# Editing a minibinder against pyridoxamine 5'-phosphate oxidase

The target was pyridoxamine 5'-phosphate oxidase.

Target sequence: MKDNEKKELILNFIKKHTLAVLSTISSKSKPEAAVIEFSEKNNLELIFDTFKNFRKYNNLKGNNNVAVVIGWDKNITTQYEGIAVEINNRELTEYQKIHITKLPNAEKFLHMAGIKFFKIIPKWIRYSNLNTNPWEIIELSF

Starting binder sequence: RRRGDDDDDDDAASAALRRRLRAIVDVARSVARSSGGNKDPVRAALNKLTDVDFDDDLVEGFLDLMAAADDDDDDDSNEDLEDFVEYILMFGS

Computed backbone of the complex, before any changes:
Amino acid sequence: MKDNEKKELILNFIKKHTLAVLSTISSKSKPEAAVIEFSEKNNLELIFDTFKNFRKYNNLKGNNNVAVVIGWDKNITTQYEGIAVEINNRELTEYQKIHITKLPNAEKFLHMAGIKFFKIIPKWIRYSNLNTNPWEIIELSF
Amino acid sequence: RRRGDDDDDDDAASAALRRRLRAIVDVARSVARSSGGNKDPVRAALNKLTDVDFDDDLVEGFLDLMAAADDDDDDDSNEDLEDFVEYILMFGS
Repeated sequence: MKDNEKKELILNFIKKHTLAVLSTISSKSKPEAAVIEFSEKNNLELIFDTFKNFRKYNNLKGNNNVAVVIGWDKNITTQYEGIAVEINNRELTEYQKIHITKLPNAEKFLHMAGIKFFKIIPKWIRYSNLNTNPWEIIELSF
Repeated sequence: RRRGDDDDDDDAASAALRRRLRAIVDVARSVARSSGGNKDPVRAALNKLTDVDFDDDLVEGFLDLMAAADDDDDDDSNEDLEDFVEYILMFGS
């Protein structure tokens, strides 16, 4: 399977999900995990919001390496590793528009005090679908 | 053993959660109104009711949503406040 076909398959799966588990690294080098609501760009970047008083925000300011799990039901899962970058420039409006298109309920939070938006840039993704014979296991490095 | 996958169980759990969130929101709105929108009493109420630490920004977010909701006397106007509290409880930390 060619890389562009792998990307399209992974993108189609990710589009069907709104929840993911995000793992971040604390200042004491401990992993911490939480559920996020996320959206995506066609280039497989992920988008999520958080508040600056949450542990994940502070962890990401100190260490931007993340691991994400998307999907865990129906014998399908995606492992996604990347870097999280705070969006605080002129790109913010574009990313927010993509985010609320997928997650309309997020619109009420866009301008709250303390709200912060992040993109996640993929470094490595492994998609596993065990419903087929042979199994569909797909890996991408960026 | 026979168990049906009954969507009514999921609906009942969701309805129960909504009732708990609405009760929290109703109390916090009442405190906000009686205190003239002072953040300290509202923060104390939210912290006590949720057992989660709402900082000044989160309390401001609650009050801003409340101000928008006060222009609409519909029960649906509480939904944004319930969603916000749920977000903090589910995705906070």

All structures and binding outcomes here are computed predictions, and none comes from an experiment.

## Round 1: L65K

L65K, in the binder's third helix, sent computed binding sharply down. The leucine had rested against the target's M112. Lysine kept that contact, reached the target's K108 and hydrogen-bonded to its backbone. Placing a positive charge beside a greasy methionine and another lysine probably cost more than the new bond repaid. The starting design remained the template, the design on which the next edits were made.

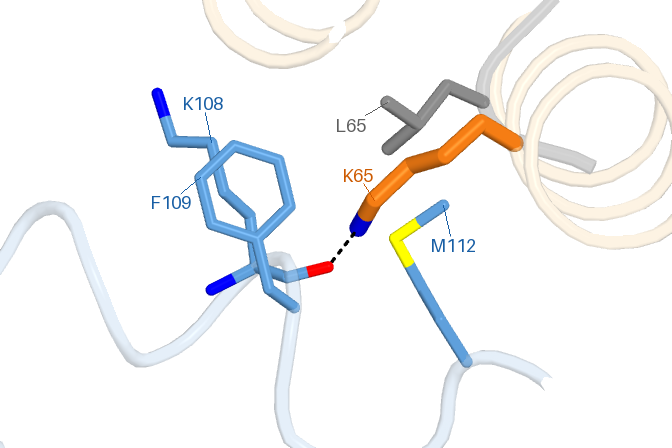
L65K beside the target's K108, F109 and M112, with the old side chain gray, the new one orange and target residues blue, as in all close-ups. In every panel, a dashed line is a polar contact in that particular model; the text counts only contacts that most of the models share.

## Round 2: I88K

Computed binding went down with I88K, in the fourth helix. Isoleucine had lain against the target's F51 and F54, whereas lysine touched only F54. A branched hydrocarbon likely suits these aromatic rings better than a flexible, charged chain, and I88 stayed.

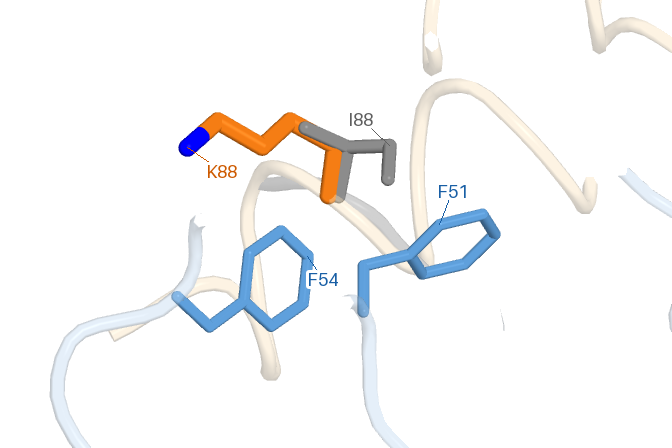
I88K with the target's F51 and F54.

## Round 3: D80Y, F84Y, Y87H and F91Y

Together, D80Y, F84Y, Y87H and F91Y lowered computed binding. All lay in the fourth helix, and each gave something up. Y80 could not keep the salt bridge to the target's K108, Y84 left the target's F51, and Y91 left its L19. The shorter H87 only grazed the area where tyrosine had hydrogen-bonded to the target's D49 and met F51, F54 and F109. The blame could not be divided, and the set was dropped.

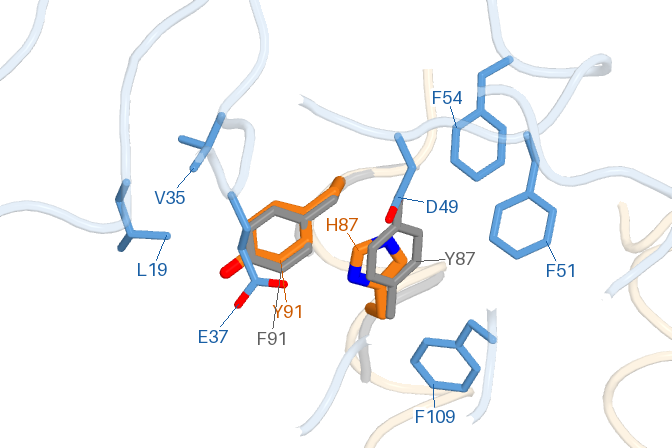
F91Y and Y87H among the target's L19, V35, E37, D49, F51, F54 and F109.

## Round 4: G92R

G92R left computed binding about level. Glycine, in the binder's final loop, had hardly reached the target's F54 and K56, while arginine lay against F54. An added contact was evidently not enough by itself, and the template kept G92.

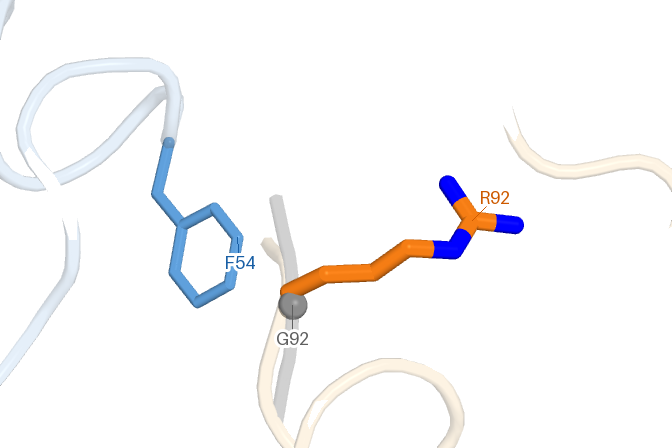
G92R next to the target's F54.

## Round 5: Y87K

With Y87K, computed binding went up. Tyrosine had hydrogen-bonded to the side chain and backbone of the target's D49. Lysine formed a salt bridge with D49 instead and still lay along the target's F51 and F109, although it lost F54 and the binder's F84 slipped off F51.

Lysine is a hydrocarbon stalk with a charged tip. Here the stalk could cover rings while the tip met an acid, a partner it had lacked at positions 65 and 88, which plausibly explains the difference. This design became the template.

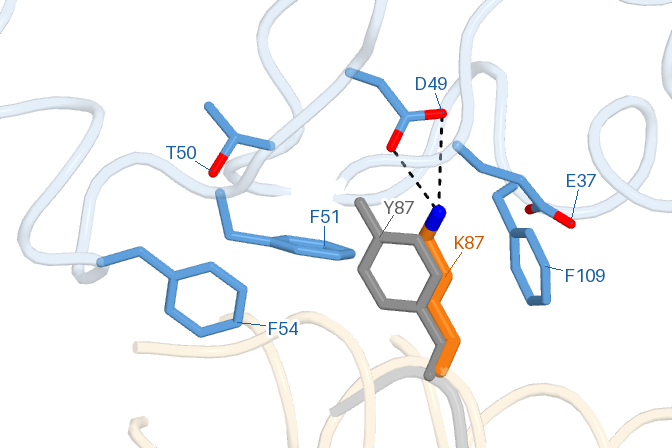
Y87K with the target's E37, D49, T50, F51, F54 and F109.

## Round 6: D57N

D57N, in the third helix, brought computed binding down. Asparagine stayed against the target's A113 and G114 but lost the salt bridge to K52. Farther away, the binder's S93 lost a backbone hydrogen bond to the target's R55. Because the swap removed charge while nearly preserving shape, the charge was probably what mattered. D57 was retained.

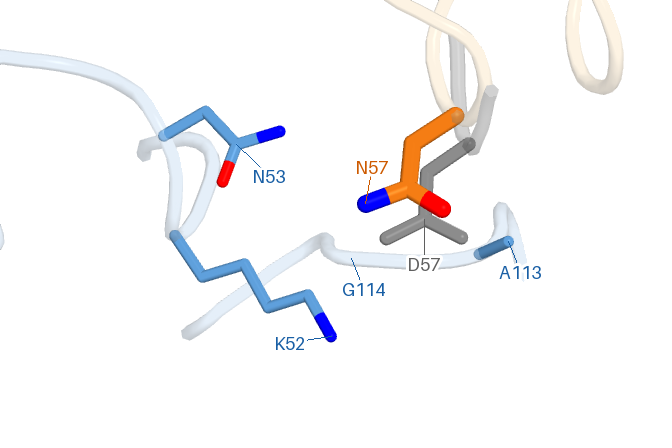
D57N near the target's K52, N53, A113 and G114.

## Round 7: E60N, L65V, D80H and D83A

Computed binding held roughly steady under E60N, L65V, D80H and D83A. Both salt bridges to the target's K108 vanished, with H80 moving to M112 and A83 resting against K108 and F109. V65 kept the contact with M112, and N60 stayed marginal.

The binder also shifted, so that its D57 traded the target's K52 for N53 and its L58 reached F54. Such gains may have offset the losses, but the K108 bridges appeared dispensable in this combination. The template was unchanged.

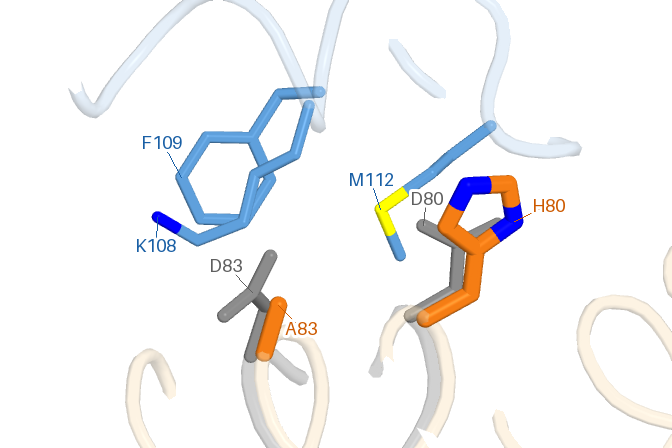
D83A and D80H by the target's K108, F109 and M112, with the old binder overlaid on the new pose.

## Round 8: D55N, L58F, L65V and F91L

The combination of D55N, L58F, L65V and F91L drove computed binding far down. The original residues had touched the target's N53, F51, M112 and the strand surface around V35, respectively. The edited binder could not be placed reliably, so there were no trustworthy new contacts to explain the fall. None of the edits was kept.

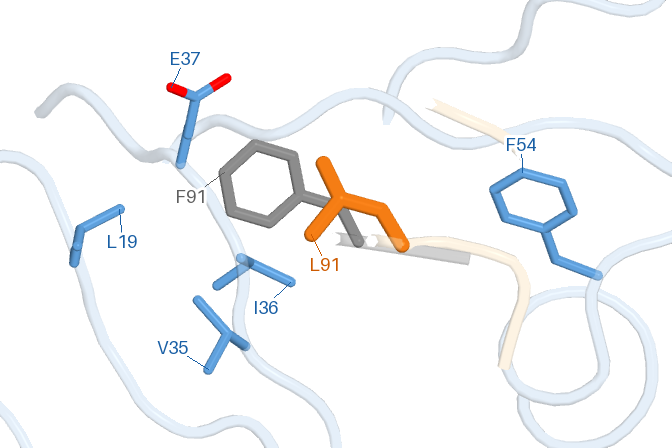
F91L with the target's L19, V35, I36, E37 and F54.

## Round 9: E60Q, D83E, F84Y and F91Y

A steep drop in computed binding followed E60Q, D83E, F84Y and F91Y. E83 preserved the salt bridge to the target's K108, Y84 reached F51, and Q60 had no lasting contact. Y91, however, lost the target's L19 and I36, while the binder's K87 and I88 both came off F51. Added hydroxyls may have fitted poorly on these largely nonpolar surfaces, though no edit was isolated. The set was discarded.

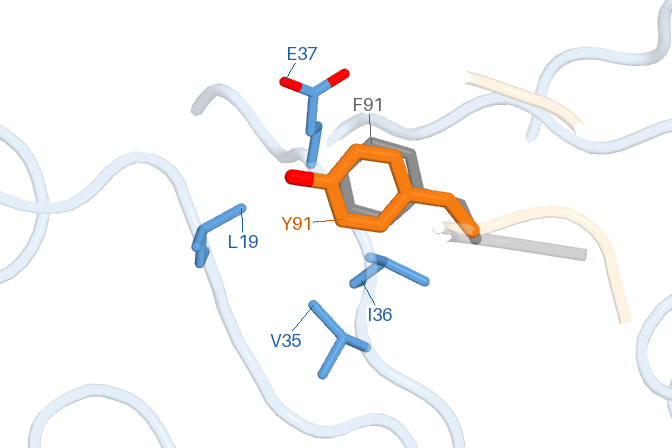
F91Y against the target's L19, V35, I36 and E37.

## Round 10: E60I, F91W, G92F and S93G

E60I, F91W, G92F and S93G also took computed binding a long way down. W91 kept most of phenylalanine's partners but lost the target's I36, F92 met F54, and the backbone hydrogen bond from position 93 moved from the target's R55 to K56. I60 stayed peripheral. The binder's F84 regained F51 as I88 lost it. Crowding by larger rings was possible, but these modest changes did not explain so large a fall. The template stood.

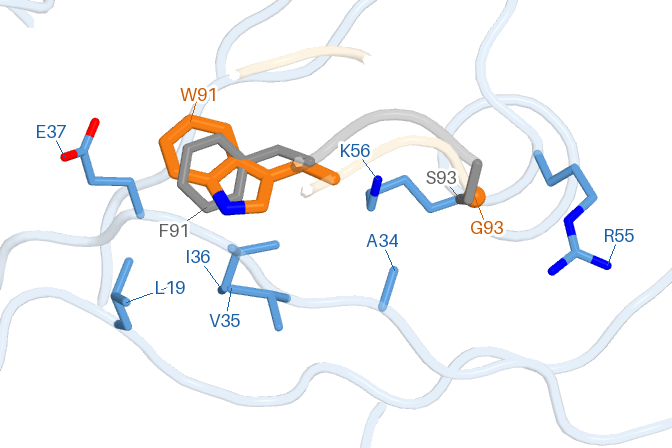
F91W and S93G with the target's L19, A34, V35, I36, E37, R55 and K56.

## Round 11: D26S, N78V, K87Y and S93N

Computed binding declined with D26S, N78V, K87Y and S93N. Positions 26 and 78 had no stable hold on the target before or after. Y87 restored the hydrogen bonds to the target's D49 at the expense of the salt bridge, and N93 touched R55 without the former backbone bond. The result agreed with round 5 in favoring lysine, although the other edits may have contributed. K87 stayed.

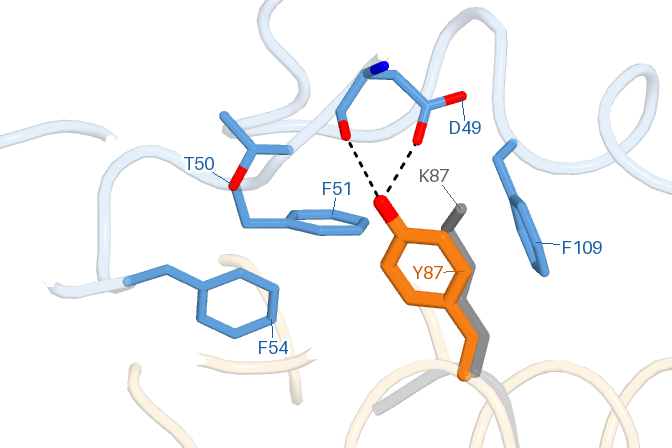
K87Y with the target's D49, T50, F51, F54 and F109.

## Round 12: D5A

D5A made no appreciable difference to computed binding. Neither residue, in the binder's opening loop, engaged the target consistently, and the edit was not adopted here.

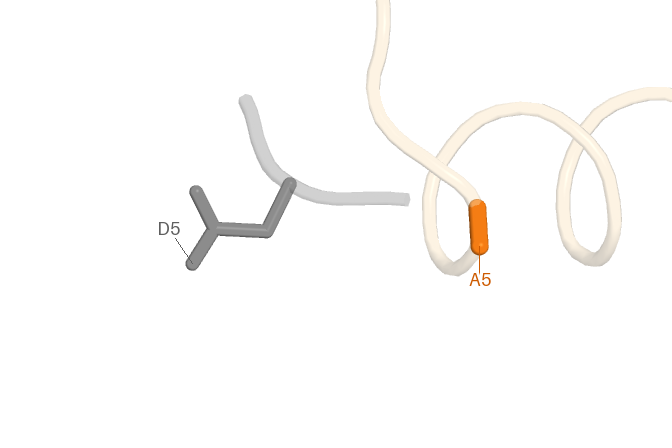
D5A, with the old binder overlaid on the new pose and no target residue near enough to draw.

## Round 13: D5A, A45V, L58N and M90F

Computed binding rose with D5A, A45V, L58N and M90F. In the third helix, N58 exchanged leucine's contact with the target's F51 for a hydrogen bond to its N53. In the fourth, F90 settled against the target's V35, where methionine had found no lasting partner. The binder's E60 also closed on A113, and F84 returned to F51.

A5 and V45, the latter in the second helix, stayed off the target. An amide pairing with an amide and a ring covering a valine were thus the likelier contributors, though neither was isolated. All four edits entered the template.

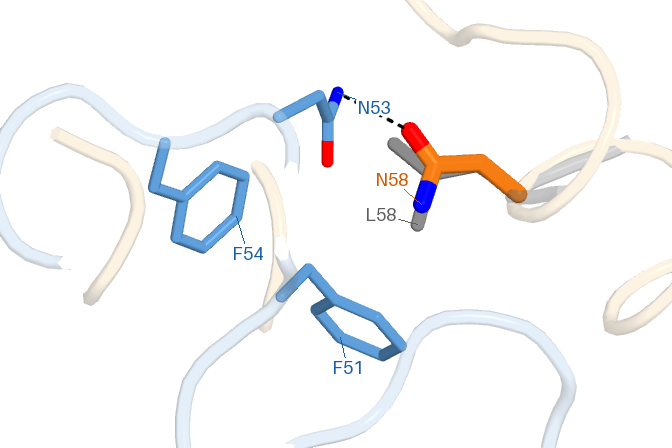
L58N beside the target's F51, N53 and F54.

## Round 14: F90A

Trimming the new ring with F90A made computed binding go down. Alanine no longer reached the target's V35, and the binder's neighboring F91 lost I36. This single edit supported a role for F90, probably both in covering V35 and in steadying its neighbor, so it was kept.

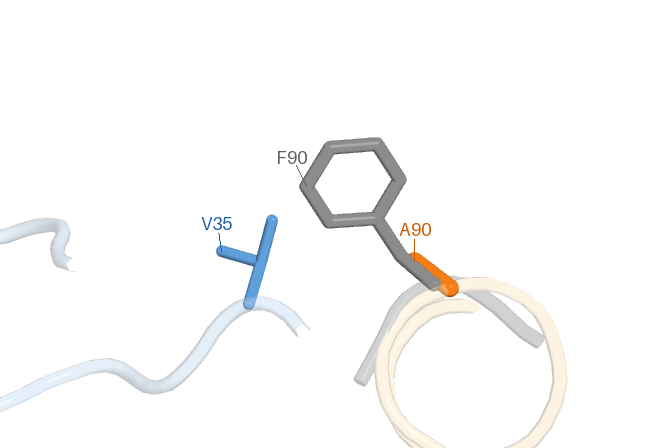
F90A opposite the target's V35.

## Round 15: R2K

After R2K, computed binding was essentially unchanged. The swap preserved the charge in the opening loop, where neither residue had a steady partner on the target. R2 remained.

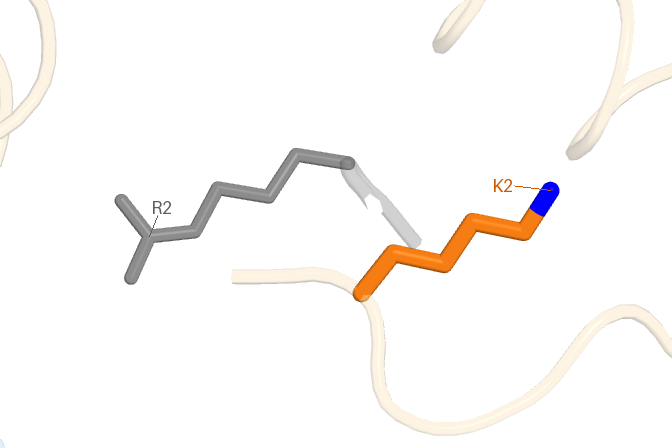
R2K, with the old binder overlaid on the new pose and no target residue within drawing range.

## Round 16: D53N, F84W, K87Y and S93M

D53N, F84W, K87Y and S93M reduced computed binding. The binder's new N53 made a backbone hydrogen bond to the target's N53, its D55 gained a salt bridge to K52, and W84 kept phenylalanine's partners. Against that, Y87 gave up the D49 salt bridge and the F109 contact, M93 lost serine's hydrogen bonds to the target's R55 and K56, and the binder's I88 and E60 left F51 and A113. The losses seemingly outweighed the gains, and the template was retained.

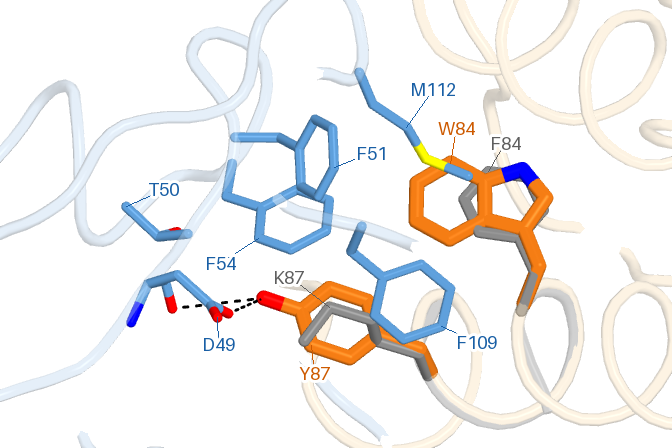
K87Y and F84W among the target's D49, T50, F51, F54, F109 and M112.

## Round 17: D55T, N58A, D83G and F90S

Computed binding plunged with D55T, N58A, D83G and F90S. A58 lost the hydrogen bond to the target's N53, G83 the salt bridge to K108, and S90 the contact with V35. The binder shifted, taking T55 from the target's N53 to R55 and pulling D57 from K52, A113 and G114 toward the target's N53 and N58. Shortening several interface side chains at once probably left too little to hold the original placement. Nothing was carried forward.

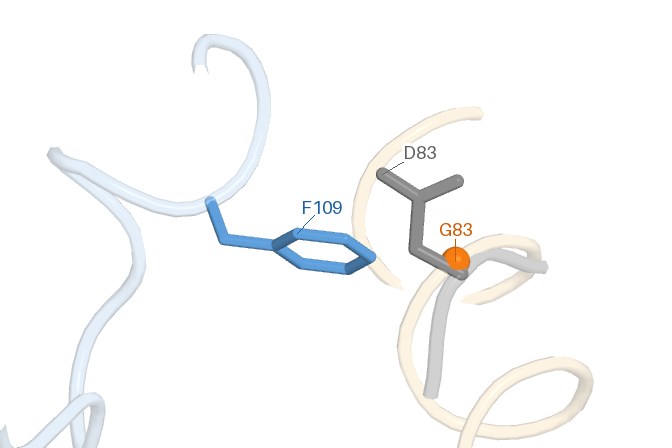
D83G near the target's F109, with the old binder overlaid on the new pose.

## Round 18: R3K, D53Q, E60L and F84S

With R3K, D53Q, E60L and F84S, computed binding went down heavily. Phenylalanine had spanned the target's F51, F109 and M112, but the small, polar serine reached only F109. L60 lost the target's A113, while positions 3 and 53 had offered little or no contact to begin with. Uncovering the hydrophobic patch was the likeliest cause, though unproven, and the edits were dropped.

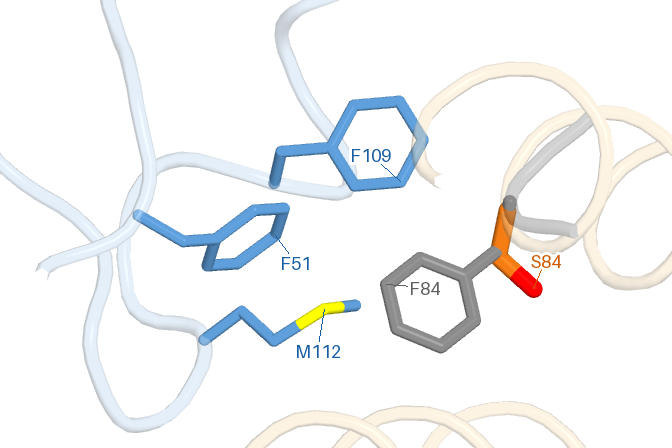
F84S facing the target's F51, F109 and M112.

## Round 19: R3Q, D55E, N58E and F84L

R3Q, D55E, N58E and F84L moved computed binding down. The edited positions kept their partners: E55 touched the target's N53, E58 hydrogen-bonded to it and added F51, and L84 still met F51, F109 and M112. Q3 stayed clear. The losses came at unedited residues, as the binder's I88 left F51 and F54 and E60 left A113. Altered side-chain shapes may have unsettled these neighbors, and the template stayed.

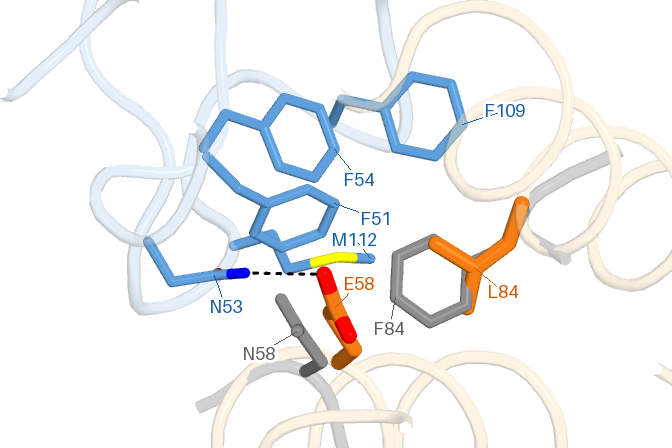
F84L and N58E with the target's F51, N53, F54, F109 and M112.

## What the target wants from a binder

The best design was the template from round 13, carrying D5A, A45V, L58N, Y87K and M90F. Its computed binding was far above that of the start, and its interface was predicted with confidence.

Final binder sequence: RRRGADDDDDDAASAALRRRLRAIVDVARSVARSSGGNKDPVRAVLNKLTDVDFDDDNVEGFLDLMAAADDDDDDDSNEDLEDFVEKILFFGS

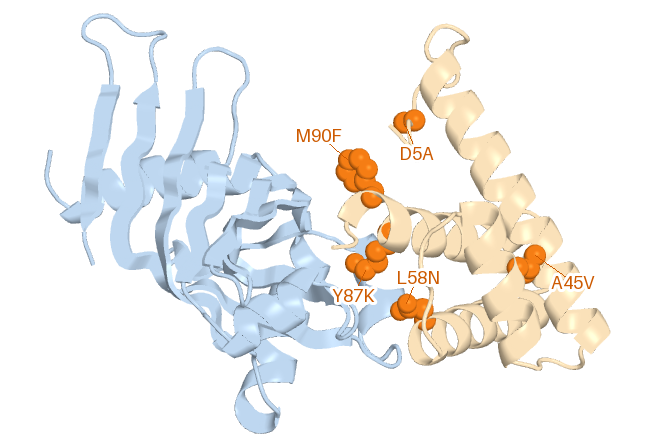
The final complex, with the target pale blue, the binder pale orange and side chains that differ from the start as orange spheres.

The predictions favored a hydrophobic center, with the binder's F84 and I88 over the target's F51, F54, F109 and M112, and an uncharged, nonpolar residue at 65 beside M112. They also favored phenylalanines at 90 and 91 over the target's strands around V35. Every design that replaced F84 or F91 fared worse, though always with other edits present.

Around that center, the predictions favored matched polar partners. Single edits supported lysine at 87 for the target's D49 and aspartate at 57 for its K52. Evidence was less direct for the binder's N58 pairing with the target's N53, and for S93 with R55 and K56. The acids at 80 and 83 paired with the target's K108 but seemed more negotiable.

The changes to avoid, by these predictions, were lysine at 65 or 88, removal of the charge at 57, and small side chains at 90 and probably 84. Single edits in the opening loop offered no computed gain.